# Reshaping a nanobody against a plant WD-40 repeat protein

A methionine on one strand of the target lay amid side chains from all three CDR loops of the starting nanobody. The target was the F-box/WD-40 repeat-containing protein At3g52030-like from Rosales, possibly just one domain of it. All structures and outcomes here were computed, with each effect judged by comparing predicted interfaces, and nothing was measured.

Target: MAGIKTLCFNPCSHQVFAGTATGYGFCWDLRMGLLWKTRVSQNSVYSMQHQRNDASTLAVGGIDGVLRLLNQNTGEVISRCILDGYLSPSSQNTLGATQRTRGRRLSEDTAIDSILRSCRPPITCLAVGMKKVITTHNSKYIRIWKFD

Starting nanobody: QVQLVESGGGSVQAGGSLRLSCAASGYTSSIKIMGWFRQAPGKEREGVAALRTGNGYSYYADSVKGRFTVSLDNAKNTVYLQMNSLKPEDTALYYCAALIDGLRPVTSASSYNYWGQGTQVTVSA

Backbone model:
């Protein structure tokens, strides 16, 4: 019953990553076969992106609003993050306006369901750069995450 | 039915090299992936390297890339793990494993159907 919702390709490692409607992440090596399959979340994965240039991380986001960083080679969850406030005023009232946001890392013991949904709006798309994570959440703002 | 026997373990100083062997016997034509795993005291078993028998392609954990090489001798049904530039953190019991269903995750120990008894590798500072 799992439909693939997103994929990305790391040309340096020859690995294809996919995320499903049921919360799984997959990695195939084009020559070796299936490397790993991980239940990333209880709910749909909407977007994923590897970090370029041999970065070891894969960023994953979906309906539960939690930004997860995975080990690209093993599929293990390295950290889980949510929005924890805004660093700049949201005075612009135009579609696609950017807003810097603070990311908060969750402890391994934190139950996602214990966090208010307003604090974790669904991540619909994400992009990663060298030191930036950018997300959309079905709102007018593009969120730029800052981690302390 | 497949049987796997590891050999080649031992003690070596940091920076040294060892070559592990894994001889496979029985219904070896069913094997799709040969894998090497290791388990250090107090830690969980982790994947080290794997080789796809059909095309000879290999996969390595990040911690061993560039230092370890897996290879296959089809005539002897034996897979090797050449371990160079060894570090104290490589100290572990090393296991050979065989995966029959090539559609299962290569990096997961639970994917593997047959296991050897292991060979100890100890790397001193």
């Amino acid at each position: 019953m799992a439909g693939i919702k997103t994929l990305c390709f790391n040309p340096c490692s020859h690995q294809v990553f996919a995320g499903t409607a049921t919360g799984y992440g997959f990695c195939w090596d084009l020559r070796m076969g299936l490397l790993w399959k991980t239940r990333v979340s209880q709910n749909s994965v909407y977007s994923m992106q590897h970090q370029r240039n041999d970065a070891s991380t894969l960023a994953v986001g979906g309906i539960d609003g939690v930004l997860r960083l995975l080990n690209q080679n093993t599929g293990e969850v390295i950290s889980r993050c949510i929005l924890d406030g805004y660093l700049s005023p949201s005075s612009q009232n135009t579609l696609g306006a950017t807003q810097r946001t603070r990311g908060r890392r969750l402890s391994e013991d934190t139950a996602i369901d214990s966090i208010l949904r307003s604090c974790r709006p669904p991540i619909t798309c994400l992009a990663v750069g060298m030191k930036k994570v950018i997300t959309t959440h079905n709102s007018k703002y593009i969120r730029i995450w800052k981690f302390d | 039915q497949v049987q796997l026997v590891e050999s080649g373990g031992g003690s070596v100083q940091a920076g040294g090299s060892l070559r592990l062997s894994c001889a496979a016997s029985g219904y070896t034509s069913s094997i799709k992936i040969m894998g090497w795993f290791r388990q250090a005291p107090g830690k969980e078993r982790e994947g080290v390297a794997a080789l796809r028998t059909g095309n000879g392609y290999s996969y390595y954990a990040d911690s061993v890339k560039g230092r370890f090489t897996v290879s296959l001798d089809n005539a002897k049904n034996t897979v090797y793990l050449q371990m160079n530039s060894l570090k104290p953190e490589d100290t572990a019991l090393y296991y050979c494993a065989a995966l029959i269903d090539g559609l299962r995750p290569v990096t997961s120990a639970s994917s593997y159907n047959y296991w050897g008894q292991g060979t100890q590798v100890t790397v001193s500072a």

Numbering is sequential along each chain, with no antibody scheme applied. Mutations always belong to the binder, and each variant was built on and compared with the running best, initially the starting nanobody.

At the outset, the binder's CDR2 lay against target R31, M32 and N73, while CDR3 formed backbone hydrogen bonds with target L34 and L35.

## Variant 1

The first variant combined I33->L, P105->S and T107->V. In CDR1, I33 had touched target M32. In CDR3, P105 had rested against target L34 and W36, and T107 had hydrogen-bonded to target L35.

Predicted affinity fell sharply, and no reliable binding pose emerged. Serine may have offered too little to the nonpolar L34 and W36, but the three mutations could not be separated.

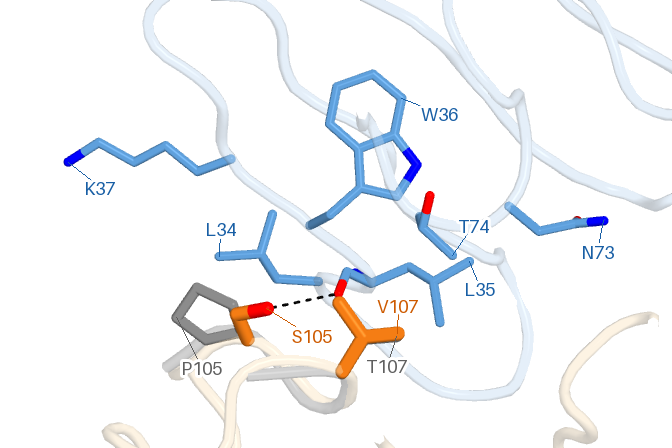
T107->V and P105->S near target L34, L35 and W36, with old side chains gray, new ones orange and target residues blue. Throughout, dashed lines are the polar contacts of just the one model drawn; the text goes by what most predictions agree on, which may be fewer bonds.

## Variant 2

P105->S was next paired with S58->D. Binder S58, in CDR2, had only grazed target M32, while P105 had met target L34 and W36.

The result was a large predicted loss, again without a trustworthy pose. The shared serine became a suspect, although an added charge near methionine might also have been costly.

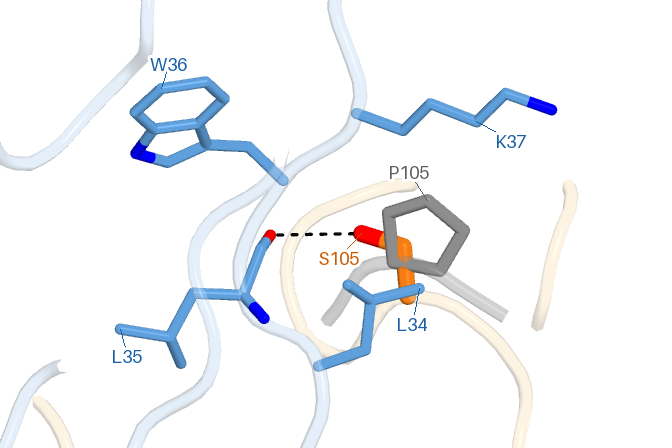
P105->S beside target L34, L35, W36 and K37.

## Variant 3

Here I33->L accompanied Y57->R. Both original residues had touched target M32, and Y57, in CDR2, had also lain against target D29 and R31.

Predicted affinity decreased steeply, leaving the pose uncertain. Arginine could in principle pair with D29, but it removed an aromatic ring and may have been repelled by R31.

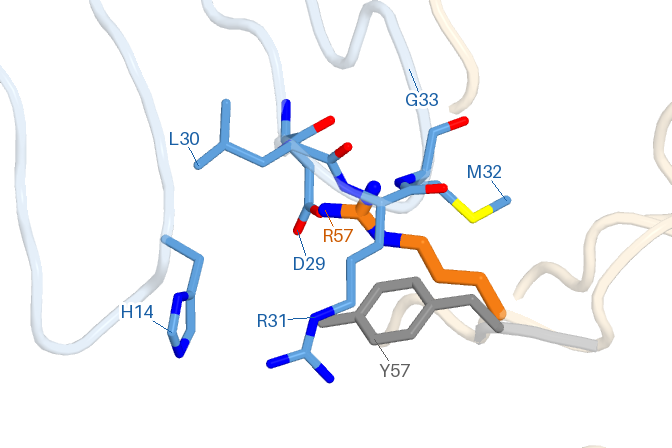
Y57->R, overlaid on the earlier pose, near target D29, R31 and M32.

## Variant 4

Y59->D and L103->F altered CDR2 and CDR3. Y59 had contacted target M32, L35 and N73, hydrogen-bonding to the N73 backbone, whereas L103 had merely brushed target L34.

A large predicted loss followed, with no dependable pose. Placing a small, charged aspartate against methionine and leucine seemed the likelier cause.

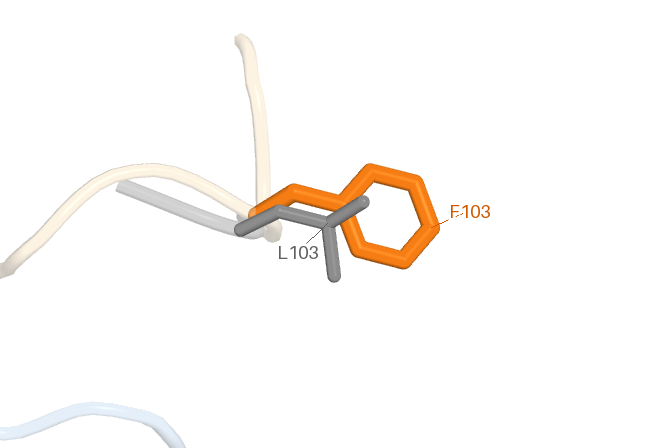
L103->F, overlaid on the earlier pose, with no target residue near enough to draw.

## Variant 5

This variant carried Y57->E and T107->I. Y57 had spanned target D29, R31 and M32, and T107 had both leaned on and hydrogen-bonded to target L35.

Predicted affinity dropped far below the running best, and the binder could not be placed confidently. Glutamate may have been repelled by D29, though both charges tried at position 57 also sacrificed the ring.

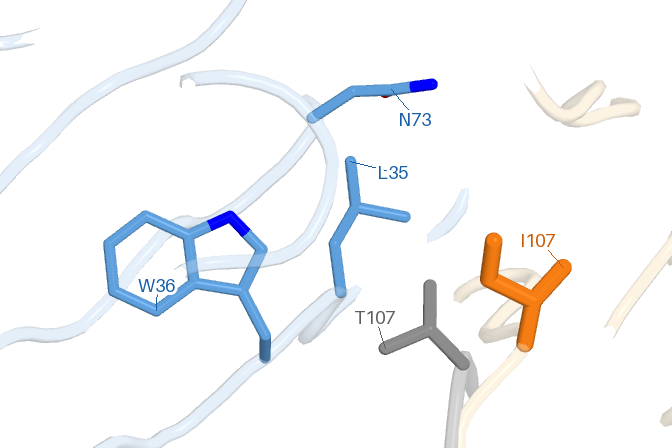
T107->I, overlaid on the earlier pose, near target L35, W36 and N73.

## Variant 6

Y59->W and V106->I each enlarged a side chain. Y59 had touched target M32, L35 and N73. V106, in CDR3, had met target M32 and paired its backbone with target L34 and L35.

The pair brought a predicted gain and became the running best. W59 retained the tyrosine's partners and hydrogen-bonded to N73. I106 kept the backbone pairing and extended its packing to target G33, L34 and L35, while binder I33 drew away from M32. Fuller coverage of this nonpolar patch probably helped, through either mutation or both.

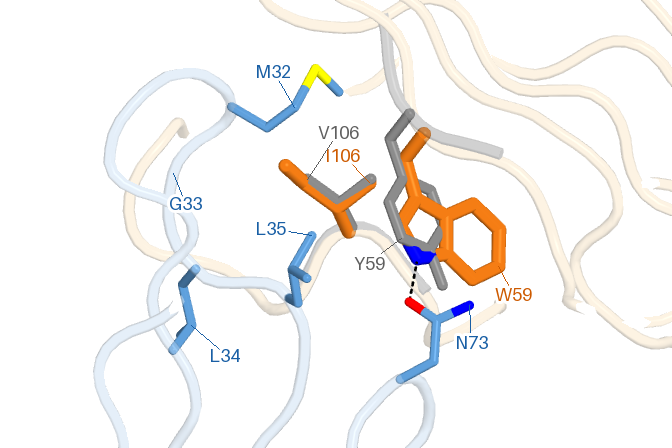
V106->I and Y59->W around target M32, G33, L34, L35 and N73.

## Variant 7

Tyrosines entered through I33->Y and R52->Y. I33 had been at the fringe of target M32, while R52, in CDR2, had lain against that methionine and hydrogen-bonded to its backbone.

Predicted affinity decreased greatly, and the pose was unresolved. The rings may have crowded M32, and tyrosine may have been unable to reproduce the flexible arginine's hydrogen bond.

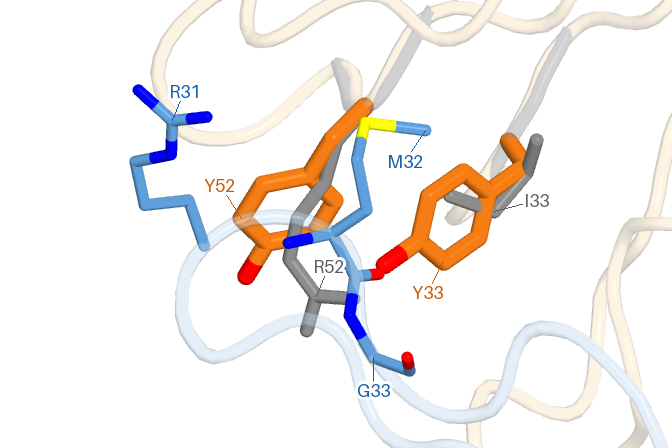
R52->Y and I33->Y, overlaid on the earlier pose, near target R31, M32 and G33.

## Variant 8

Y57->T came with I106->L. Y57 had covered target R31 and M32, and I106 had run along target M32 to L35, backbone to backbone.

This was another large predicted loss without a credible pose. Threonine removed the ring at 57. Leucine lacks the beta-branching of valine and isoleucine, which favors extended backbones, so it might also have weakened the pairing.

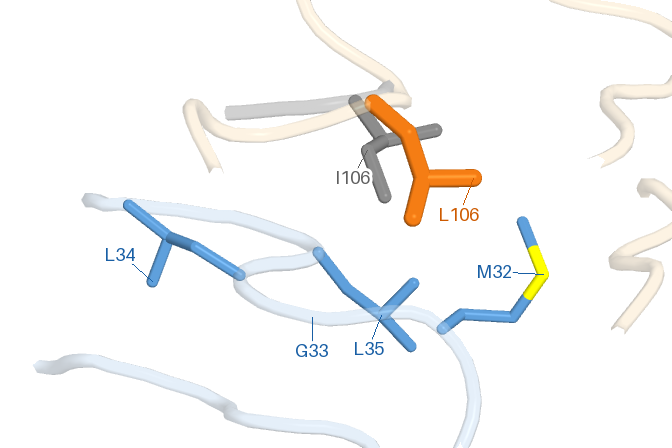
I106->L, overlaid on the earlier pose, beside target M32, G33, L34 and L35.

## Variant 9

T107->I and S108->Y changed neighbors in CDR3. T107 had contacted and hydrogen-bonded to target L35, while S108 had no lasting partner.

Predicted affinity increased, and both mutations joined the running best. I107 gave up one hydrogen bond but kept the backbone pairing, and it touched target L35, W36 and T74. Y108 settled against W36 and hydrogen-bonded to the target K37 backbone. The wider contact probably outweighed the lost bond. In hindsight, Y57->E looked the likelier problem in variant 5.

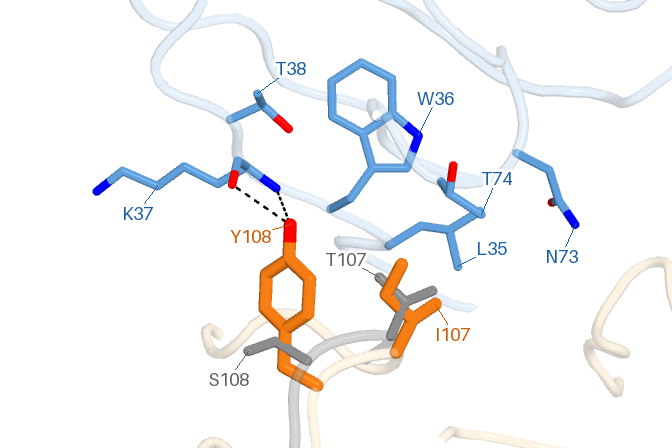
T107->I and S108->Y near target L35, W36, K37 and T74.

## Variant 10

G102->P, P105->Y and the reversion I106->V all fell in CDR3. G102 had no stable target contact, P105 by then touched only target L34, and I106 lined target M32 to L35.

Together they produced a predicted gain and were carried forward. Y105 stretched across target L34, L35, W36 and K37. V106 packed less widely but preserved the backbone bonds, and binder W59 added a bond to the target N73 backbone. The tyrosine's reach was a plausible cause, though P102, which just skimmed L34, may have stiffened the loop.

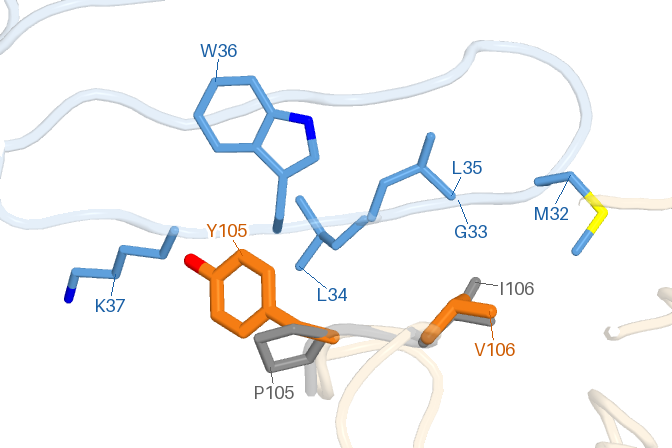
I106->V and P105->Y along the target strand from M32 to K37.

## Variant 11

The mutations were N55->D, L103->Y and Y108->E. N55, in CDR2, had hydrogen-bonded to the target R31 backbone, and L103 had grazed target L34. Y108 had engaged target W36 and the K37 backbone.

The predicted loss was large. D55 formed a salt bridge with R31, but binder R52 shifted from M32 toward that same arginine, bringing like charges together. Y103 stayed peripheral, and E108 scarcely reached K37. The new ion pair apparently could not offset the repulsion and lost aromatic contact.

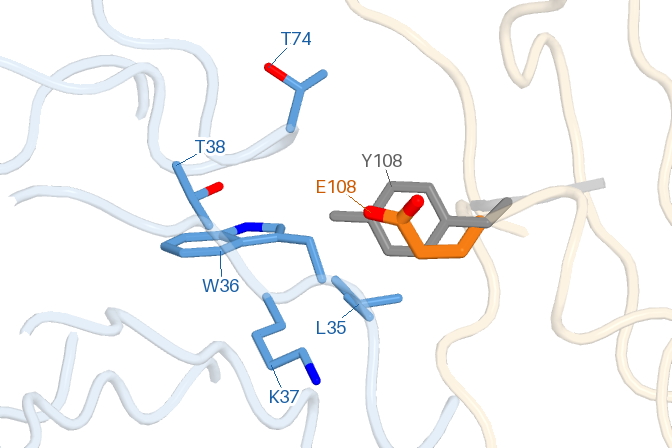
Y108->E near target W36, K37 and T38.

## Variant 12

L103->K, R104->P and Y108->W were tested together. L103 and R104, both in CDR3, had lightly touched target L34, and Y108 had bridged target W36 and K37.

Predicted affinity fell markedly. K103 found no steady partner, P104 leaned on L34, and binder R52 switched its backbone partner from target R31 to M32. W108 touched K37 but lost the hydrogen bond and the W36 contact, suggesting that aromatic character alone was insufficient.

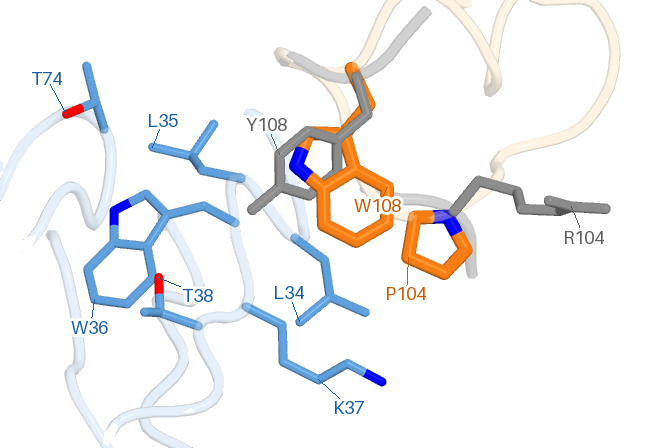
Y108->W and R104->P near target L34, W36 and K37.

## Variant 13

This variant introduced R52->K, W59->Y and Y108->R. R52 had touched target M32 and bonded to the R31 backbone. W59 had met target L35 and bonded to N73, while Y108 had held target W36 and K37.

A large predicted loss resulted. K52 kept M32 but lost its hydrogen bond, and Y59 retained only the backbone bond to N73, though it also touched M32. R108 still bonded to K37 but left W36. Several small sacrifices may have added up.

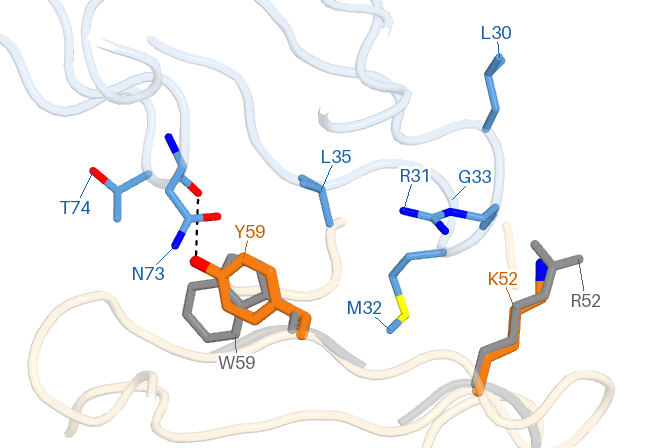
W59->Y and R52->K near target R31, M32, L35 and N73.

## Variant 14

Y57->F, W59->F and Y105->L each removed a side-chain hydrogen-bond donor. Y57 had contacted target R31 and M32, W59 target L35 and N73, and Y105 target L34 to K37.

Predicted affinity decreased. L105 kept the tyrosine's partners, but F57 lost M32, and F59 packed without bonding to N73. The bonds from binder R52 to target R31 and from framework Y60 to target N73 also disappeared. A thinner polar network probably contributed.

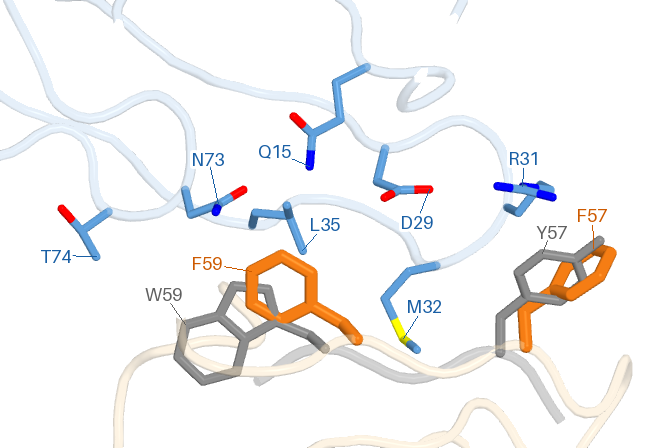
W59->F and Y57->F near target R31, M32, L35 and N73.

## Variant 15

N55->S, R104->Q and Y108->K were combined. N55 had bonded to the target R31 backbone, R104 had brushed target L34, and Y108 had engaged target W36 and K37.

The outcome was a steep predicted loss. Q104 remained marginal, and neither S55 nor K108 held a contact. Binder I107 stopped packing against target L35, although R52 gained a bond to the target M32 backbone. Losing anchors in both loops was the likely explanation.

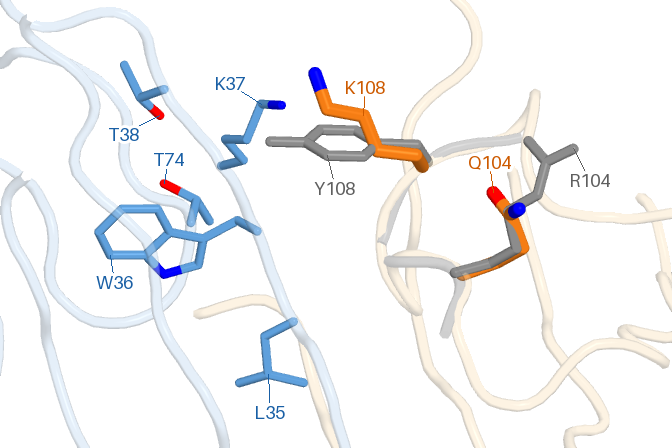
Y108->K and R104->Q near target L35, W36 and K37.

## What this target wants

Variant 10 was the overall best, carrying Y59->W, G102->P, P105->Y, T107->I and S108->Y. Its modelled interface was confident, and its predicted affinity far exceeded that of the starting nanobody.

Final nanobody: QVQLVESGGGSVQAGGSLRLSCAASGYTSSIKIMGWFRQAPGKEREGVAALRTGNGYSWYADSVKGRFTVSLDNAKNTVYLQMNSLKPEDTALYYCAALIDPLRYVIYASSYNYWGQGTQVTVSA

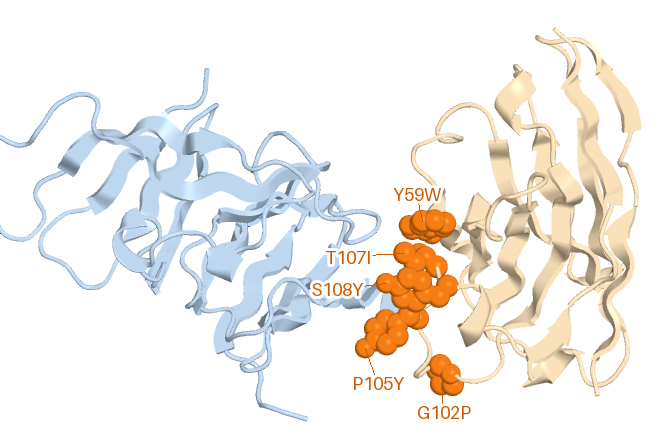
The final complex, with the target pale blue, the binder pale orange and side chains differing from the start as orange spheres.

The predictions favored a CDR3 paired backbone to backbone with target L34 and L35, using beta-branched nonpolar residues: valine or isoleucine at 106 and isoleucine at 107. Tyrosines at 105 and 108 flanked this segment and both touched target W36, with Y108 also bonding to the K37 backbone.

In CDR2, they favored side chains able to hydrogen-bond. R52 and N55 reached the target R31 backbone, Y57 covered R31 and M32, and W59 joined packing against L35 to bonds with N73. Binder I33 touched target M32, while framework Y60 and D62 supported target N73, with D62 also reaching N71.

The predictions disfavored variants with charged residues at 57, 59 or 108, serine at 105, leucine at 106, or replacements of I33, R52 or N55. Because no mutation was tested alone, these preferences remain inferences from combinations.